# Side-chain swaps in a minibinder against a FAS1-like dehydratase domain

A tryptophan on a β-strand is the landmark of this site on a bacterial FAS1-like dehydratase domain-containing protein. The starting design, a 71-residue minibinder, pairs its second strand with that strand and lays its helix alongside. Every structure and binding outcome described here is a computational prediction, not a measurement.

Target sequence: MADSSMIGLVTSHGTIEVEKGRLAFFAKAIGETDPVYTDLAAARDAGHPTLPVPPTFLVCLNGEVARPFNVLAKLKLDLARILHAEQAWTYHRMAYVGDTLSFETKIDEVYDKKGGALHFVVQNTRVTNQNGEHVADLRSALVERKMQ

Starting design: MKVKRPIKIKASEIELLDGFPPVSKAQLVFIAELMLELSPSPDGELEVEVDVNPETNSFPIRVLPEGDFDD

Predicted complex (target, then binder):
Amino acid sequence: MADSSMIGLVTSHGTIEVEKGRLAFFAKAIGETDPVYTDLAAARDAGHPTLPVPPTFLVCLNGEVARPFNVLAKLKLDLARILHAEQAWTYHRMAYVGDTLSFETKIDEVYDKKGGALHFVVQNTRVTNQNGEHVADLRSALVERKMQ
Amino acid sequence: MKVKRPIKIKASEIELLDGFPPVSKAQLVFIAELMLELSPSPDGELEVEVDVNPETNSFPIRVLPEGDFDD
Repeated sequence: MADSSMIGLVTSHGTIEVEKGRLAFFAKAIGETDPVYTDLAAARDAGHPTLPVPPTFLVCLNGEVARPFNVLAKLKLDLARILHAEQAWTYHRMAYVGDTLSFETKIDEVYDKKGGALHFVVQNTRVTNQNGEHVADLRSALVERKMQ
Repeated sequence: MKVKRPIKIKASEIELLDGFPPVSKAQLVFIAELMLELSPSPDGELEVEVDVNPETNSFPIRVLPEGDFDD
């Protein structure tokens, strides 16, 4: 079980390039129809230098970066009792197709509620681009529901 | 085949600042469905709550079984 001594521990890190085809597949799969994400002329008419990354796509990229780290095993959480209770985004800079994004995820908070019946682990992911510029912060709250 | 739980979404579209495209309902539904699919066995109706801070382009999305986060 994760505890407060783990605050600041890096649970995953890595880099990934934003590929046009992957973005197009994501948009189609979720039913996103805004041409700004798939049509270069539409993106430029909207004031972007190329195709922008939709705000929620960063979750997919972070998931891929994190996969080899087996984060849930590191947190010692019981998968049968987990709720992904919160996802939060804070954007500082637009990301675009062709960017190489770096993700670094750390444990930010560990706490209990309801007398220990709910155990929360909160992680923050810092996203930076190829120039070292801060793109976004992603926040994830996992809760383990204890059997008692 | 997975069985999807009922999902309520209180927000339809979120405007961000400084030329960011809006966060569409499709994107919000995707995140809520992903969070539900990764959460084995919550029973009952889930509710998506979204708070927007226009000064920082931030938006938390919470998927709550009724009562689990009340203190």

Each candidate is built on the working design, the best so far, and compared with it. Labels such as W89, the tryptophan, always denote target residues; binder residues are identified by position.

## P to I at position 60

The predicted change in binding for this swap is a large increase. Proline, in the binder's pairing strand, only grazes E86, Q87 and A88, whereas isoleucine packs against E86 and A88. Isoleucine also favors β-structure and restores the backbone NH that proline lacks, so it probably steadies the strand. This candidate becomes the working design.

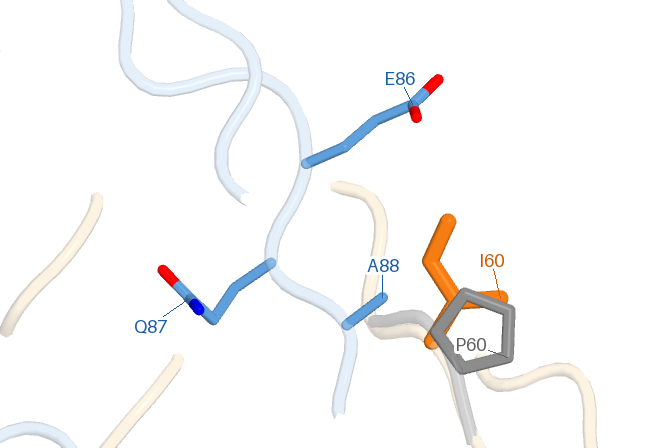
P to I at position 60 beside target E86, Q87 and A88, with the old side chain gray, the new one orange and target residues blue. Only one of the repeated predictions is pictured each time, with dashes for its possible hydrogen bonds; some don't hold up in repeat predictions, and the text doesn't count them.

## I to V at position 31, F to E at 59, I to M at 61

With these swaps, predicted binding moves neither up nor down appreciably. Valine in the helix trades V59 for Q87. In the strand, glutamate loses P55 but adds a hydrogen bond to W89, and methionine reproduces isoleucine's contacts. Both keep their backbone pairing, which may explain the tolerance. The working design is unchanged.

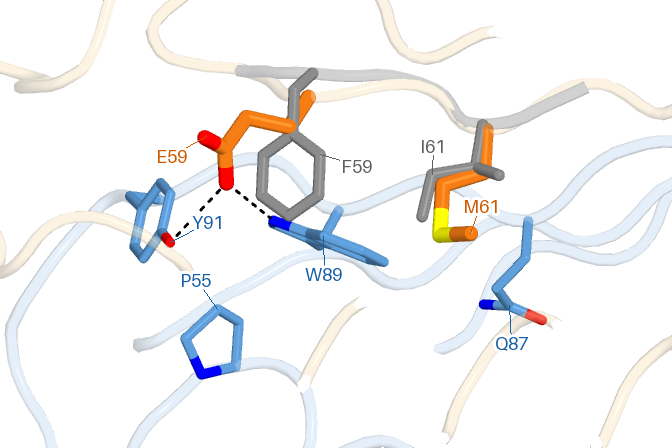
F to E at 59 and I to M at 61, with target P55, Q87, W89 and Y91.

## Q to F at position 27, N to V at 57, F to Y at 59, I to K at 60

According to the prediction, this variant binds worse than the working design. Phenylalanine at helix position 27 reaches more residues, including F26 and I30, but forfeits glutamine's hydrogen bonds to E32 and T56, a plausible cost. In the strand, valine keeps only its backbone bond to Y91, while tyrosine and lysine retain their predecessors' partners. The swaps are dropped.

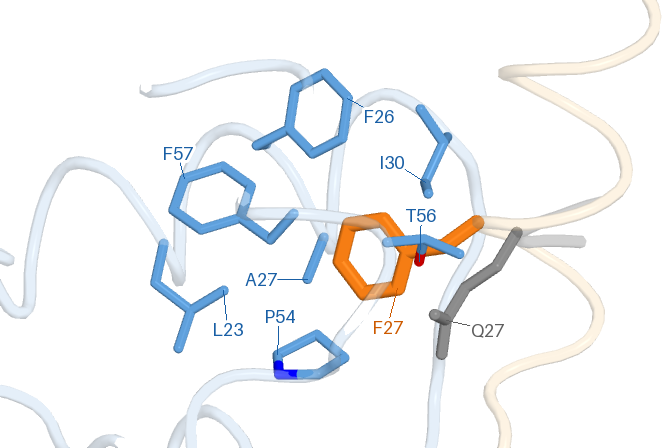
Q to F at 27, with target residues including F26, I30, P54 and T56.

## L to I at position 16, L to F at 34, M to E at 35, L to M at 38

This variant's modelled binding is weaker than that of the working design, which stays. Glutamate at helix position 35 hydrogen-bonds to H84 and Q87 but loses methionine's packing on E86, and partly burying a charge may cost more than those bonds return. Methionine at 38 adds F69 to its H84 contact. Positions 16 and 34 make little contact before or after.

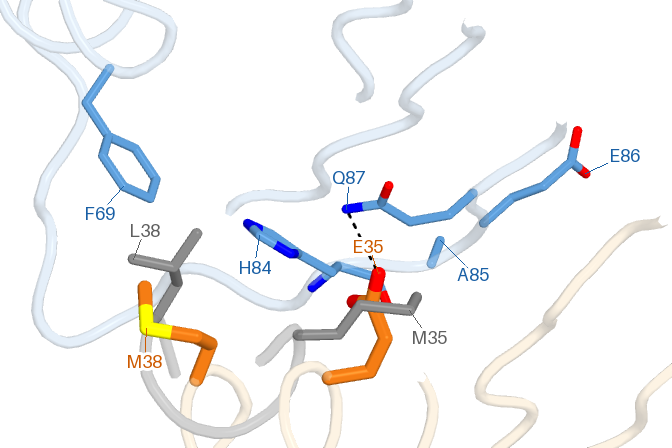
M to E at 35 and L to M at 38, with target F69 and H84 through Q87.

## F to Q at position 30, I to F at 31, M to W at 35, F to Y at 59

The expected effect on binding is a decrease. Glutamine at helix position 30 keeps I30 but abandons F26 and C60, a hydrophobic patch presumably better covered by a ring. The aromatics at 31, 35 and 59 preserve existing contacts, the first adding F26, while the loop proline at 21 slips from Y37, H48 and P52. None of these swaps is kept.

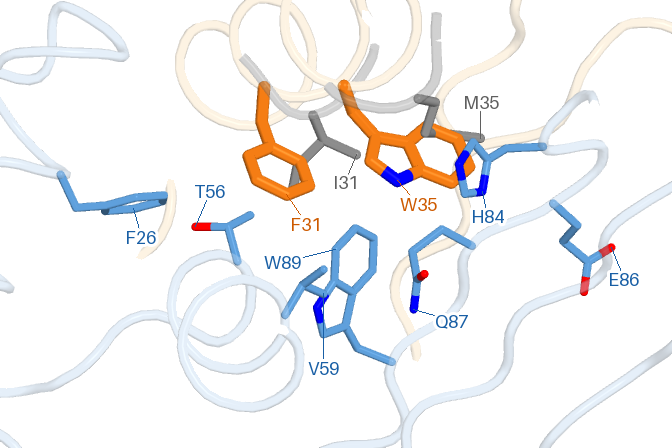
I to F at 31 and M to W at 35, with target residues including F26, V59, H84 and W89.

## L to H at position 16, V to F at 23, Q to E at 27, I to F at 31

Predicted binding shifts downward, and the candidate is discarded. Glutamate at 27 still bonds to T56 but not to the similarly acidic E32. Histidine at 16 finds no steady partner, and position 23 stays on P55. Phenylalanine at 31 adds Q87, yet position 21 slips as in the previous candidate, suggesting that this shared ring disturbs the fit.

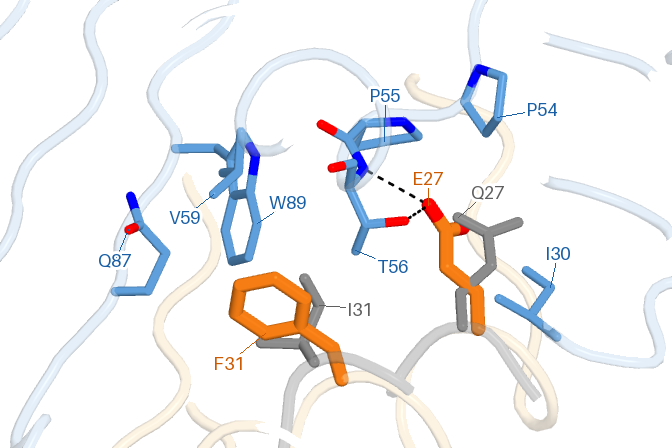
Q to E at 27 and I to F at 31, with target residues including T56, V59, Q87 and W89.

## I to M at position 31, S to A at 41, T to E at 56

The prediction has this variant binding better than the working design. Methionine meets the same T56, V59 and W89 as isoleucine, and its flexibility may let the helix settle: position 27 gains a bond to the T56 backbone, and 59 now packs on T56. In the loops, alanine only brushes R145, and glutamate, like threonine, skims T90 and Y91. No swap can be credited alone, and all three are carried forward.

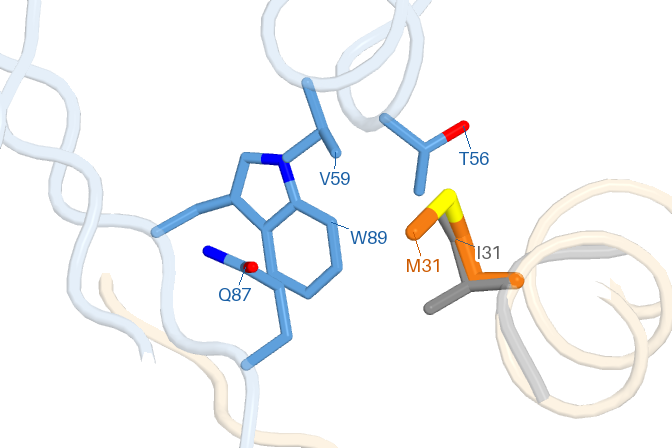
I to M at 31, with target T56, V59, Q87 and W89.

## K to D at position 25

Computed binding for this variant is on par with the working design, which is retained. Neither side chain at this helix position holds a target contact, which probably explains why reversing the charge matters little. The phenylalanine at 20 moves from R93 and M94 toward P55 and W89 without evident cost.

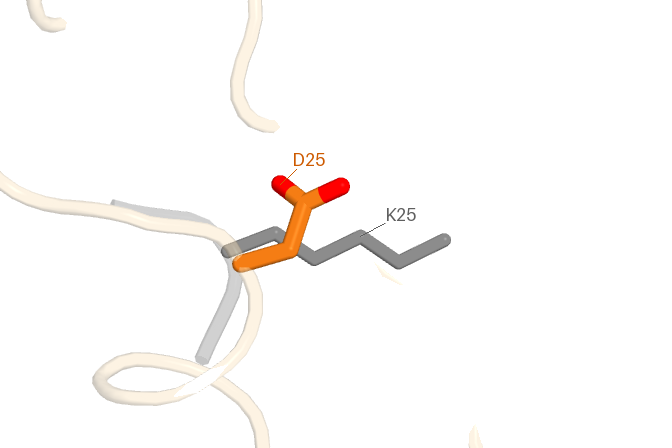
K to D at 25, with no target residue close enough to draw.

## V to Y at position 23, F to L at 30, M to A at 35

The predicted result is a large decrease in binding. Leucine at 30 keeps F26 but loses I30 and C60. Alanine at 35 gives up packing on H84, E86 and Q87, making only a backbone hydrogen bond to H84. Tyrosine at 23 stays on P55. Shrinking two helix side chains likely leaves the interface underfilled, and the set is rejected.

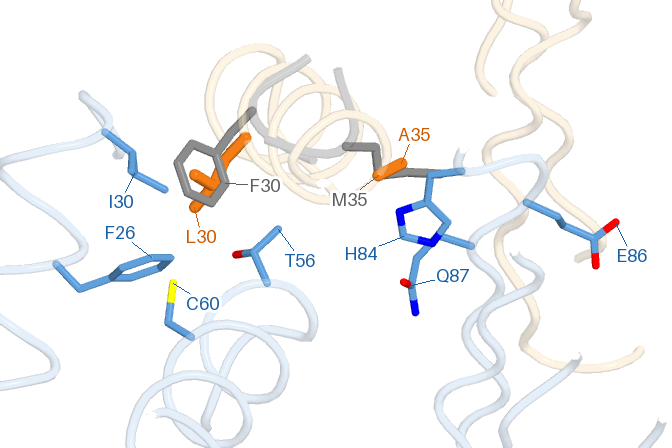
F to L at 30 and M to A at 35, with target residues including F26, I30, C60 and H84.

## F to I at position 20, S to D at 24, S to G at 58, R to K at 62

Here the modelled direction of binding is downward. Aspartate at loop position 24 replaces a hydrogen bond to E32 with a negative charge near E32 and D34. Isoleucine at 20 loses R93, glycine loses firm packing on T90, and lysine fails to keep arginine's salt bridge to E86. Any of these could contribute, and none is adopted.

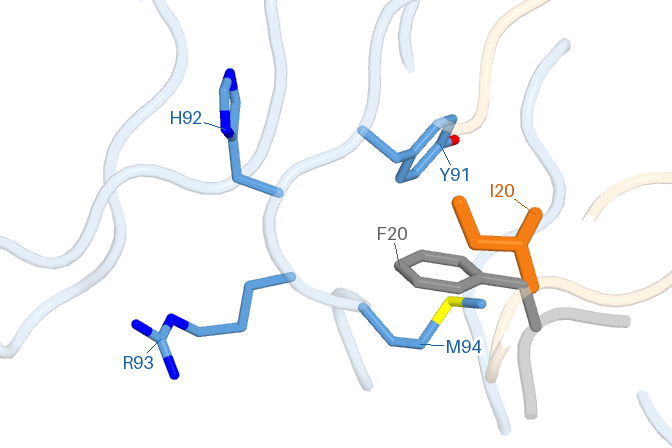
F to I at 20, with target Y91, H92, R93 and M94.

## P to L at position 42

According to the prediction, this variant binds much like the working design, so it is set aside. Leucine packs on L83, where the loop proline had no steady contact, and position 41 gains backbone pairing with I82. The proline at 65 meanwhile leaves L83, perhaps offsetting the gain.

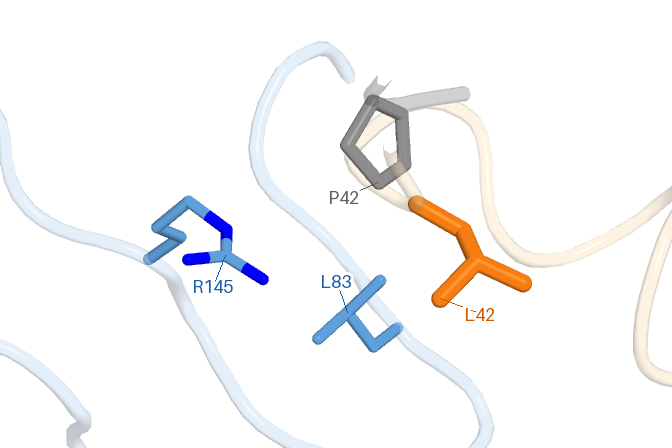
P to L at 42, with target L83 and R145.

## D to E at position 68

This variant's expected binding also matches the working design, which stands. In the terminal loop, aspartate bonds through its backbone to K114, whereas the longer glutamate forms a salt bridge with R145 and position 70 takes over the K114 bond. An exposed ion pair competes with water and may add little.

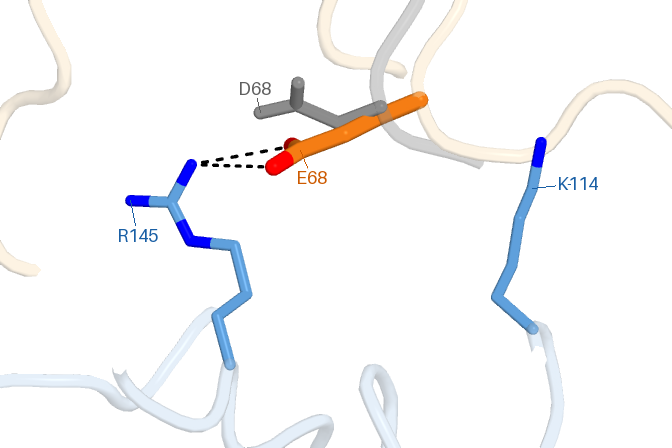
D to E at 68, with target K114 and R145.

## E to Q at position 33, P to L at 42, L to V at 46, D to E at 68

The computed change in binding is an increase, and all four swaps enter the working design. Leucine again meets L83, position 41 pairs with I82, and positions 63 and 64 gain packing on A85. Glutamate at 68 now merely grazes K114 and L118. Since the swaps at 42 and 68 are each neutral alone, the gain may reflect their combination or indirect effects of 33 and 46, which make no steady target contact.

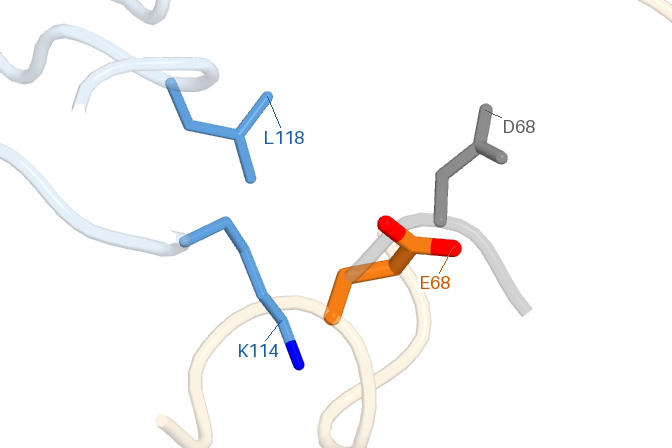
D to E at 68, with target K114 and L118 and the old binder laid onto the new pose.

## F to Y at position 30, S to Q at 39, F to K at 59

Predicted binding falls sharply, and the swaps are dropped. Tyrosine keeps F26 and I30 but exchanges C60 for T56. Glutamine at loop position 39 loses serine's hydrogen bond to the H84 backbone. Lysine at 59 maintains strand pairing but gives up all packing on P55, T56 and W89. The earlier, tolerated glutamate there still packed on W89, so losing that contact may matter.

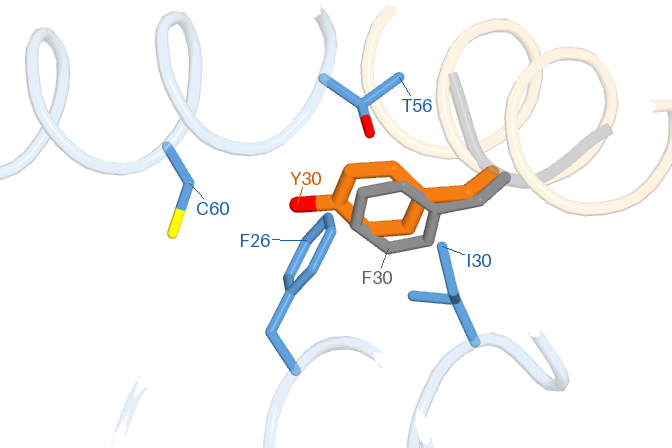
F to Y at 30, with target F26, I30, T56 and C60.

## F to Y at position 30, P to V at 40, D to Q at 71

This variant is predicted to bind no differently from the working design, which remains. Tyrosine again holds F26 and I30 without C60. Valine keeps A80 and adds backbone pairing with I82, while the terminal glutamine lets go of K113 and K114. Unless valine compensates, tyrosine is tolerable, pointing to 39 or 59 as the source of the preceding drop.

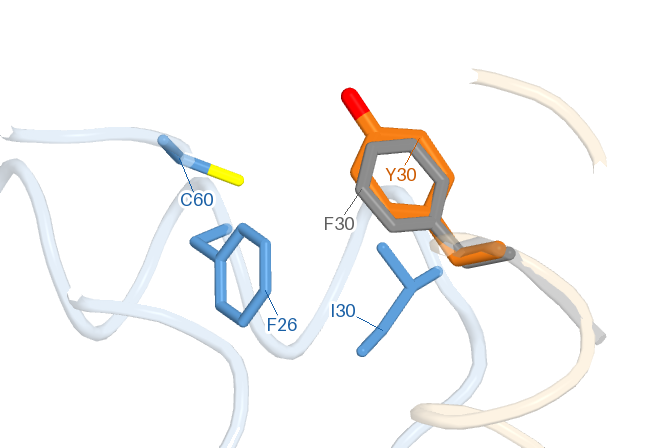
F to Y at 30, with target F26, I30 and C60.

## K to P at position 10, L to P at 17, E to R at 47

Modelled binding for this variant is stronger than that of the working design, which it replaces. None of these positions steadily touches the target, so direct contacts do not explain the gain. The two loop prolines may stiffen the binder. Elsewhere, positions 65 and 69 regain L83 and V143 respectively, while 63 loses its packing on A85.

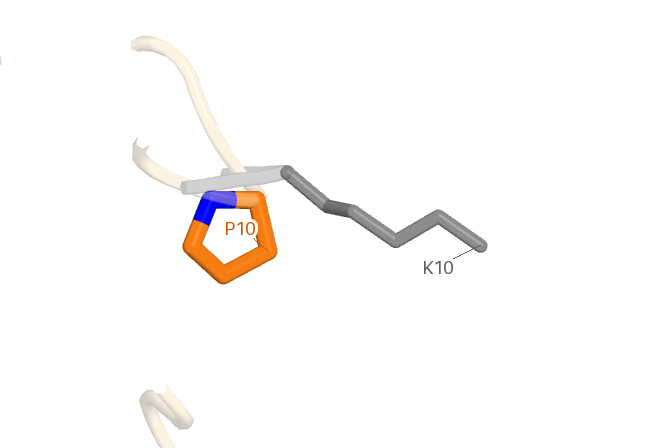
K to P at 10, with no target residue close enough to draw.

## S to E at position 24, L to V at 42, E to R at 56, F to Y at 69

The expected change in binding is a large decrease, so the working design is kept. Glutamate at 24, like aspartate earlier, sacrifices the E32 hydrogen bond and sits near E32 and D34, making repulsion a likely contributor. Tyrosine at 69 keeps L118 and F120 but trades V143 for A85. Positions 42 and 56 keep their partners.

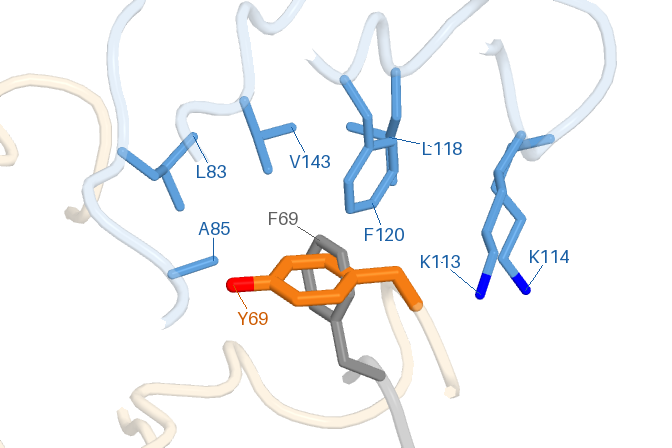
F to Y at 69, with target residues including A85, L118, F120 and V143.

## The final design and what the target wants

The best design combines the swap at 60 with three sets: 31, 41 and 56; 33, 42, 46 and 68; and 10, 17 and 47. Its interface is modelled with confidence, and it is predicted to bind far better than the start.

Final design: MKVKRPIKIPASEIELPDGFPPVSKAQLVFMAQLMLELSPALDGEVRVEVDVNPEENSFIIRVLPEGEFDD

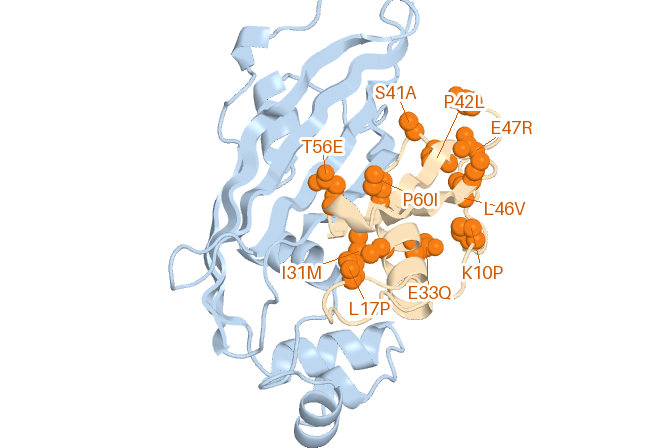
The final complex, with the target pale blue, the binder pale orange and side chains differing from the start as orange spheres.

The predictions favor a binder whose positions 57, 59, 61 and 63 pair their backbones with target Y91, W89, Q87 and A85. Isoleucine in place of proline at 60 is the only gain traced to a single swap; the remaining preferences are inferred from grouped swaps and contacts. Position 59 suits a side chain that packs on W89, and 62 an arginine facing E86.

In the helix, the predictions favor an aromatic ring at 30 over F26 and I30, methionine at 31 against T56, V59 and W89, and methionine at 35 across H84, E86 and Q87. Phenylalanines at 20 and 69 cover the patches around Y91 and F120. Neutral hydrogen-bonding residues suit the polar contacts: serine at 24 and glutamine at 27 for E32, and serine at 39 for the H84 backbone.

The predictions argue against acidic side chains near E32 and D34, phenylalanine at 27 or 31, lysine at 59, and shrinking the side chains at 30 and 35.